User: The target is a bacterial nucleotidyltransferase domain-containing protein: MLNGIVEILKKYLDPERIILFGSRTKENFYKNADFDIAVDNKKVDIRKKRKIMEAIEEVAGLYSCDLVFLGSVEKDFRNIILNTGKVIYERGRKG

The starting nanobody, numbered sequentially along its chain, is: EVQLVESGGGLVQAGGSLRLSCVASGIDIEHSIIAWYRQPPGNERDWVATIYKDIIAYADSVKGRFTVSRDNAKNTLYLQMNSLEPEDTATYYCWDYYEDIWGQGTLVTVSS

Modelled complex:
């Protein structure tokens, strides 16, 4: 499931990093859990965002996903996400 | 249609407290990034705070004095302002990140 979301975001946005943050970094997946996902990119137009979210919903199953564009939020808010979240994809990361 | 309506502004003495409300319609505040901004008379809008779920960020000028909270059942965001100073005098706005929508604002005047 997360791998499917990562591949969709790579396809549409080619992000530098994808970050999982919020309550879904914890072990509480059984209560209609939402995934909070952030990408480095600036916000895209509403039609492109809609396509991305539709594709994510097809692979998310019982989970819903919220997408945050870190290039388009305030610096202090962005830093909280970066400092508390978990990087689940990074472009050019060596094994 | 997305709409944000602020309320709770007024005249308060320095050192006092006020609580502002931002009632949202057309969006689900639980899943939105919402920010408070303020515009002092004759100045630009300054960022105050942003909230998304359990993540809250504050401007340095208001840390320790202002607290953001929300009531998801009422689709309402709150700004609790304590230890108010004349420099806090401004029109306070809430702003929705995804729709890029502003409320009409609510005026806070802090007298010395």
């Amino acid at each position: 499931m997360l791998n499917g979301i990562v591949e969709i975001l790579k396809k549409y946005l080619d992000p530098e990093r994808i970050i999982l943050f919020g309550s879904r970094t914890k072990e509480n997946f059984y209560k209609n859990a939402d995934f909070d996902i952030a990408v480095d990119n600036k916000k895209v137009d509403i039609r492109k965002k809609r396509k991305i979210m539709e594709a994510i919903e097809e692979v998310a199953g019982l989970y819903s996903c919220d997408l945050v564009f870190l290039g388009s939020v305030e610096k202090d808010f962005r830093n909280i996400i970066l400092n508390t979240g978990k990087v689940i994809y990074e472009r050019g990361r060596k094994g | 249609e997305v709409q944000l309506v602020e309320s709770g502004g007024g005249l308060v003495q320095a050192g006092g407290s006020l609580r502002l409300s931002c009632v949202a319609s057309g969006i689900d505040i639980e899943h939105s990034i919402i920010a408070w901004y303020r515009q002092p008379p004759g100045n630009e809008r300054d960022w105050v705070a942003t909230i998304y779920k359990d993540i809250i960020a504050y401007a340095d000028s208001v840390k320790g004095r202002f607290t953001v909270s929300r009531d998801n059942a009422k689709n309402t965001l709150y700004l609790q302002m304590n230890s108010l100073e004349p420099e806090d005098t401004a029109t306070y706005y809430c702003w929705d990140y995804y729709e890029d929508i502003w409320g009409q604002g609510t005026l806070v005047t802090v007298s010395s």

Reply: All structures and binding outcomes here are computed predictions, with nothing measured in an assay.

User: Does the candidate with Tyr98 to Phe and Glu99 to Arg show enhanced affinity over the starting sequence?

Reply: No, predicted affinity is comparable. In the binder's CDR3, Tyr98 rests against target Lys49 and Leu67 and hydrogen-bonds to the Leu67 backbone. Phe98, lacking the hydroxyl, only grazes those residues and Val68. Neither residue at 99 makes steady contact. The starting design remains the parent sequence.

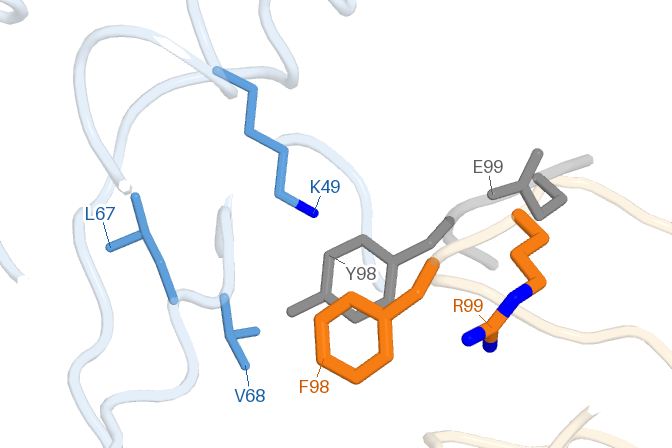
Tyr98 to Phe and Glu99 to Arg near target Lys49, Leu67 and Val68, with old side chains gray, new ones orange and target residues blue. These views use one predicted model apiece and draw its polar contacts as dashes; the text follows the consensus of the predictions, so the two can differ.

User: Does combining Ile55 to Ser, Tyr97 to Arg and Tyr98 to Ser make the nanobody bind less or more avidly?

Reply: Less avidly, by prediction, and the candidate cannot be placed reliably. In the parent sequence, CDR2's Ile55 meets target Phe21, Phe77 and Ile80, while Tyr97 lies against target Lys43, Ser72 and Val73. Losing this nonpolar surface along with the Tyr98 ring probably hurts, though no single replacement can be blamed.

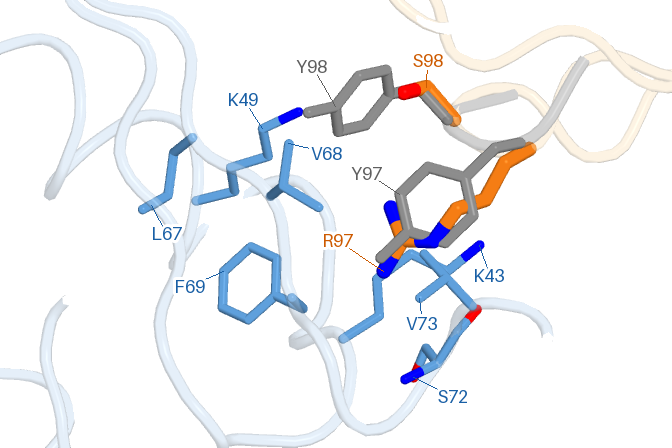
Tyr97 to Arg and Tyr98 to Ser, overlaid on the earlier pose, near target Lys43, Lys49, Leu67 and Val73.

User: Tell me what Ile55 to Val with Tyr98 to Pro does to affinity.

Reply: It lowers predicted affinity, leaving the pose uncertain. Valine offers less surface to the target's hydrophobic patch, while proline gives up the tyrosine's contacts and may distort CDR3. Either could be responsible.

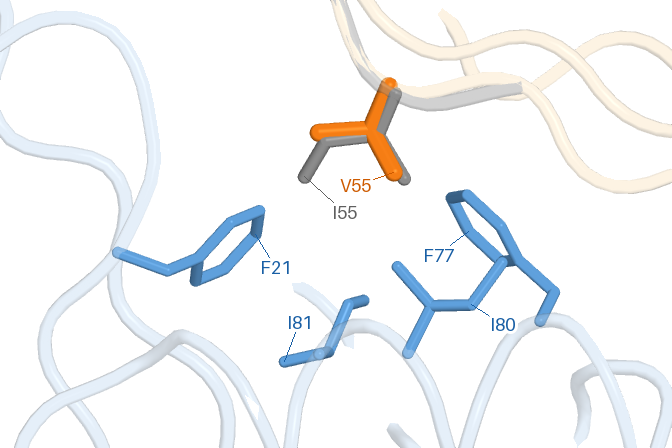
Ile55 to Val beside target Phe21, Phe77, Ile80 and Ile81.

User: In which direction do Ile33 to Leu and Tyr52 to Asn push binding?

Reply: Downward in the prediction, with no dependable pose. Ile33 in CDR1 touches target Val68 and Phe77. Tyr52 in CDR2 contacts both, plus Phe21 and Asp36, and hydrogen-bonds to target Asp36 and Asp66. Asparagine probably cannot fill the ring's space, though the differently branched leucine may also matter.

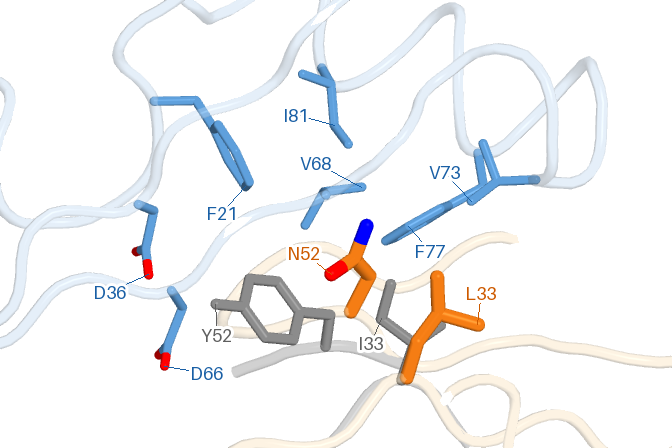
Ile33 to Leu and Tyr52 to Asn, overlaid on the earlier pose, among target Phe21, Asp36, Val68 and Phe77.

User: Predict the consequence of Tyr52 to Val alone for target engagement.

Reply: Probably weaker engagement, and no convincing complex is modelled. Valine is hydrophobic but short, and has neither the ring that meets target Phe21 and Phe77 nor the hydroxyl. Nonpolar character alone seems insufficient here.

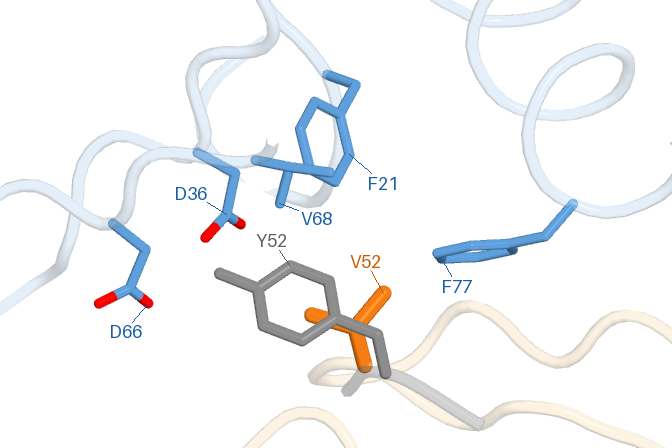
Tyr52 to Val among target Phe21, Asp36, Asp66, Val68 and Phe77.

User: How would you describe the impact of Tyr97 to Asn with Tyr98 to Phe?

Reply: Positive, the prediction suggests, so this candidate becomes the parent sequence. Asn97 keeps the main-chain hydrogen bond to target Lys43 and trades the tyrosine's packing and its bond to the Phe69 backbone for a bond to the Ser72 backbone. Phe98 settles against target Leu67 and Val68. A compact amide may suit this loop of the target, although neither replacement is isolated.

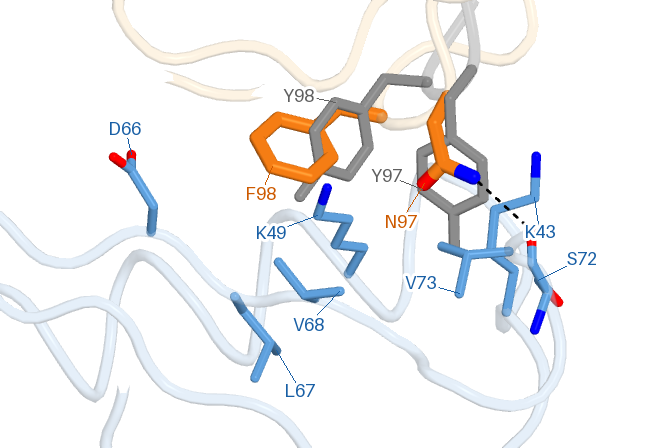
Tyr97 to Asn and Tyr98 to Phe near target Lys43, Leu67, Val68 and Ser72.

User: Does the Asn97 to Leu candidate show enhanced affinity over the parent sequence?

Reply: No, predicted affinity is diminished and the placement becomes doubtful. Leucine is similar in size to asparagine, but its side chain cannot hydrogen-bond to the backbone of target Ser72. That suggests this position benefits from a polar group. Asn97 stays.

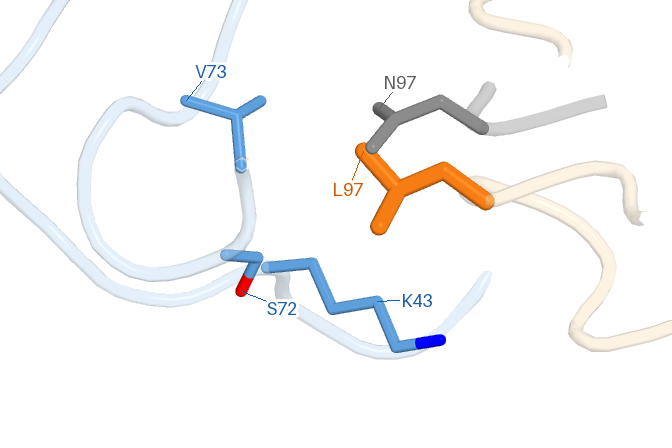
Asn97 to Leu beside target Lys43, Ser72 and Val73.

User: Does Lys53 to Ala make the nanobody bind less or more avidly?

Reply: Far less avidly, according to the prediction, with no trustworthy pose. Lys53 in CDR2 forms salt bridges with target Asp34, Asp36 and Asp66. Alanine removes both reach and charge, presumably leaving that acidic cluster uncompensated as the binder approaches.

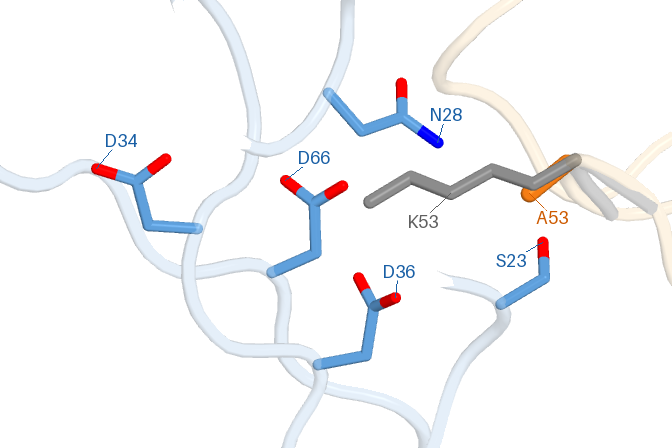
Lys53 to Ala facing target Asp34, Asp36 and Asp66.

User: Tell me what Tyr52 to Trp does to affinity.

Reply: It lowers predicted affinity sharply, and the binder finds no settled position. Tyr52 sits against target Phe21, Asp36 and Phe77 while bonding to Asp36 and Asp66. Tryptophan is also aromatic, but its wider ring system is probably too bulky for that space.

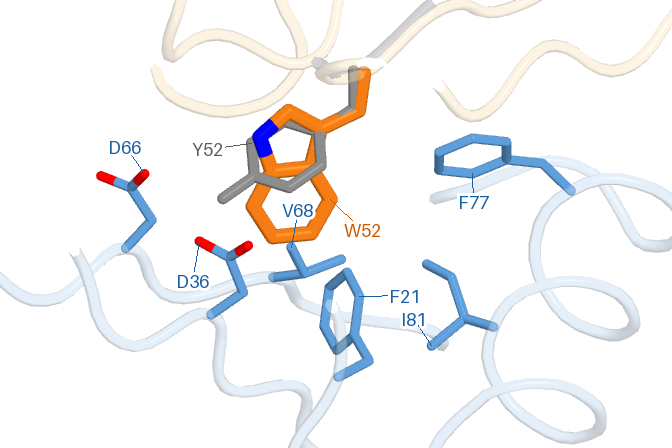
Tyr52 to Trp among target Phe21, Asp36, Asp66 and Phe77.

User: In which direction do Tyr52 to Phe and Tyr58 to Val push binding?

Reply: Upward, as modelled, and both enter the parent sequence. Phe52 gives up the hydrogen bonds but nestles among target Phe21, Asp36, Asp66, Val68 and Phe77, so the ring's fit seems to matter more than the hydroxyl. Binder position 58 only brushes target Asp76 either way. Meanwhile, Phe98 leaves target Val68 and gains Lys43, Ile46 and Lys49. The contacts point toward Phe52, without proving it responsible.

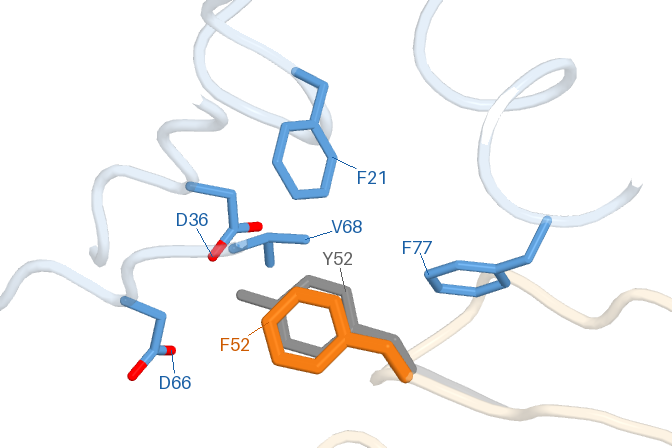
Tyr52 to Phe among target Phe21, Asp36, Asp66, Val68 and Phe77.

User: Predict the consequence of Glu99 to Arg alone for target engagement.

Reply: Probably stronger engagement in the model, so Arg99 joins the parent sequence. Both side chains merely skim target Ile46, and the contacts do not explain the gain. The same replacement brought no net improvement alongside Phe98 in the starting design, so its value may depend on context.

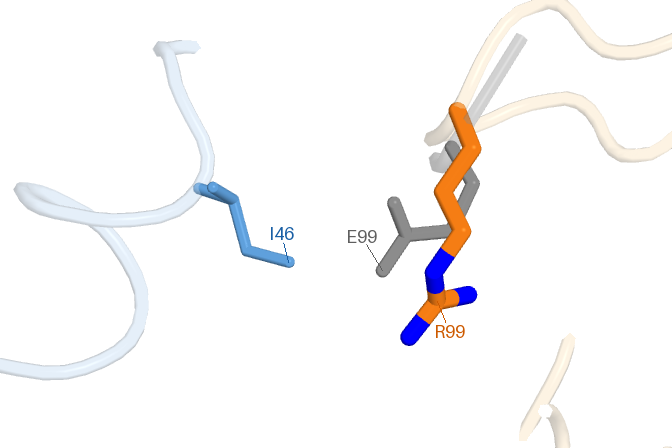
Glu99 to Arg near target Ile46.

User: How would you describe the impact of Phe52 to Lys?

Reply: Strongly negative, the prediction suggests, with no reliable binding arrangement. Target Asp36 and Asp66 might seem to invite a lysine, but binder Lys53 already pairs with them. A flexible, charged chain probably substitutes poorly for a flat ring against target Phe21, Val68 and Phe77.

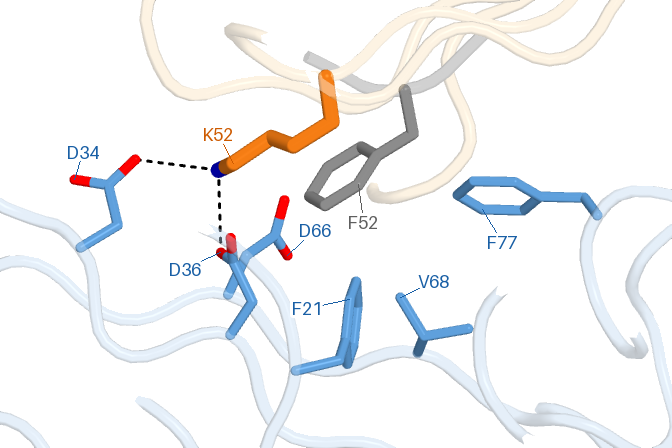
Phe52 to Lys among target Phe21, Asp34, Asp36, Asp66, Val68 and Phe77.

User: Does the Thr50 to Trp candidate show enhanced affinity over the parent sequence?

Reply: No, predicted affinity is greatly diminished. Thr50 in CDR2 hydrogen-bonds to target Glu74 and touches Phe77. Trp50 presses against Val73, Glu74 and Phe77 but loses that bond. Elsewhere, binder Tyr37 loses its bond to Glu74, Phe52 parts from target Val68, and Phe98 from target Lys49. The large ring seems to wedge the surfaces apart.

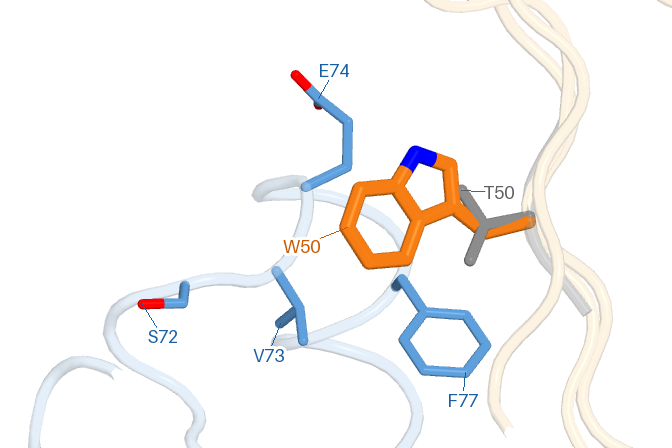
Thr50 to Trp beside target Val73, Glu74 and Phe77.

User: Do Phe52 to Trp and Asp100 to Glu make the nanobody bind less or more avidly?

Reply: Far less avidly in the prediction, and the pose is unresolved. Phe52 is closely surrounded by the target, whereas Asp100 in CDR3 hardly reaches target Lys43. Tryptophan at 52 already fares badly alone, making crowding the likelier cause, though Glu100 cannot be judged separately.

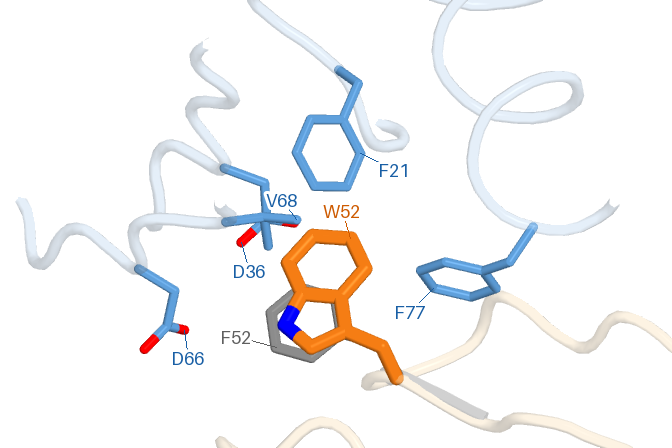
Phe52 to Trp, overlaid on the earlier pose, among target Phe21, Asp36, Asp66, Val68 and Phe77.

User: Tell me what Ala35 to Asn with Phe98 to Gln does to affinity.

Reply: It leaves predicted affinity about unchanged, and the parent sequence stands. Gln98 keeps the phenylalanine's contacts with target Ile46 and Lys49, loses Lys43, and adds hydrogen bonds to Lys49 and the Val44 backbone. In CDR1, Asn35 lacks the alanine's faint contact with target Glu74, and binder Thr50 loses its bond to that glutamate. Gains and losses may cancel.

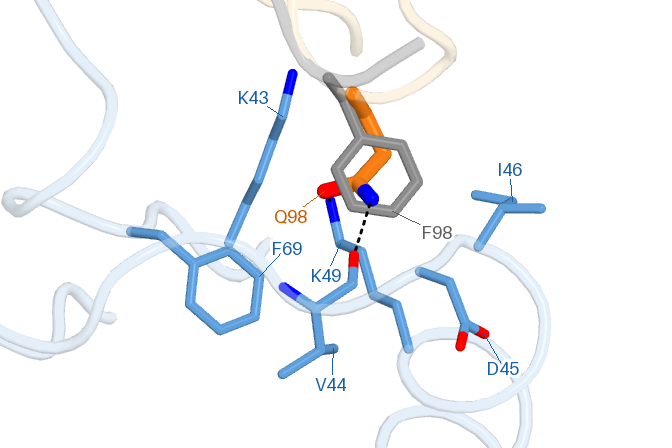
Phe98 to Gln near target Lys43, Val44, Ile46 and Lys49.

User: In which direction do Glu30 to Arg, Val58 to Tyr and Trp95 to Leu push binding?

Reply: Upward, by prediction, and all are kept. Position 30 in CDR1 makes no steady contact either way, and the restored Tyr58 just brushes target Asp76, as valine does. In CDR3, Leu95 drops the tryptophan's marginal contacts with target Lys43 and Glu74. Yet Lys43 gains a hydrogen bond with the binder's Phe98 backbone and a salt bridge with binder Asp100. The smaller Leu95 may let CDR3 settle closer, but the credit cannot be assigned.

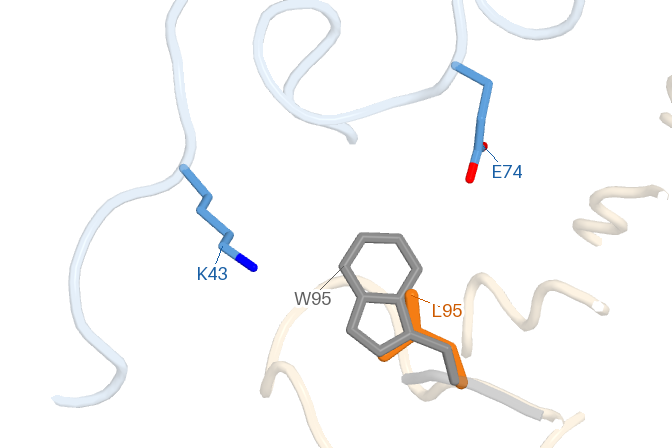
Trp95 to Leu near target Lys43 and Glu74.

User: Which design is best overall?

Reply: That last candidate, which carries Arg30, Phe52, Leu95, Asn97, Phe98 and Arg99. It is predicted to bind far better than the starting design, with a confidently modelled interface.

Its sequence is: EVQLVESGGGLVQAGGSLRLSCVASGIDIRHSIIAWYRQPPGNERDWVATIFKDIIAYADSVKGRFTVSRDNAKNTLYLQMNSLEPEDTATYYCLDNFRDIWGQGTLVTVSS

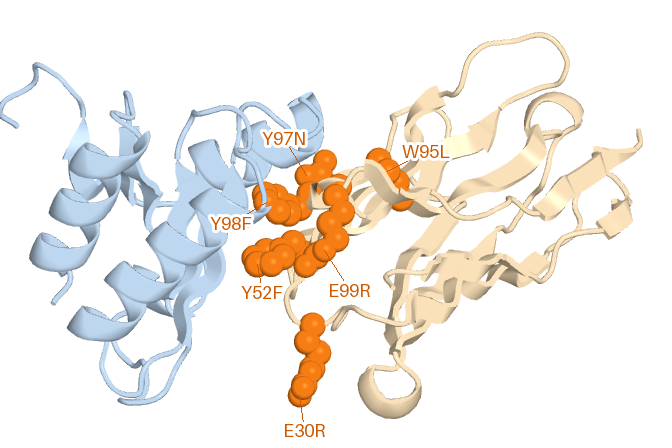
The whole final complex, with the target pale blue, the binder pale orange and side chains that differ from the start as orange spheres.

User: What does this target want from a binder?

Reply: The predictions favor a CDR2 that sets a positive charge beside a snug aromatic ring. Binder Lys53 pairs with target Asp34, Asp36 and Asp66, while Phe52 fits against target Phe21, Val68 and Phe77. Binder Ile33 and Ile55 extend that hydrophobic contact, though neither is varied alone. A small Thr50 leaves room for itself and framework Tyr37 to bond with target Glu74.

In CDR3, they favor a compact polar Asn97 toward the backbone of target Ser72, and an acidic Asp100 near target Lys43. Position 98 seems more tolerant, with phenylalanine or glutamine lying along target Ile46 and Lys49. Arg99 helps for reasons the contacts do not reveal.

They argue against removing the charge at 53, putting leucine at 97, crowding 50 or 52 with tryptophan, or trading the ring at 52 for a short or charged side chain.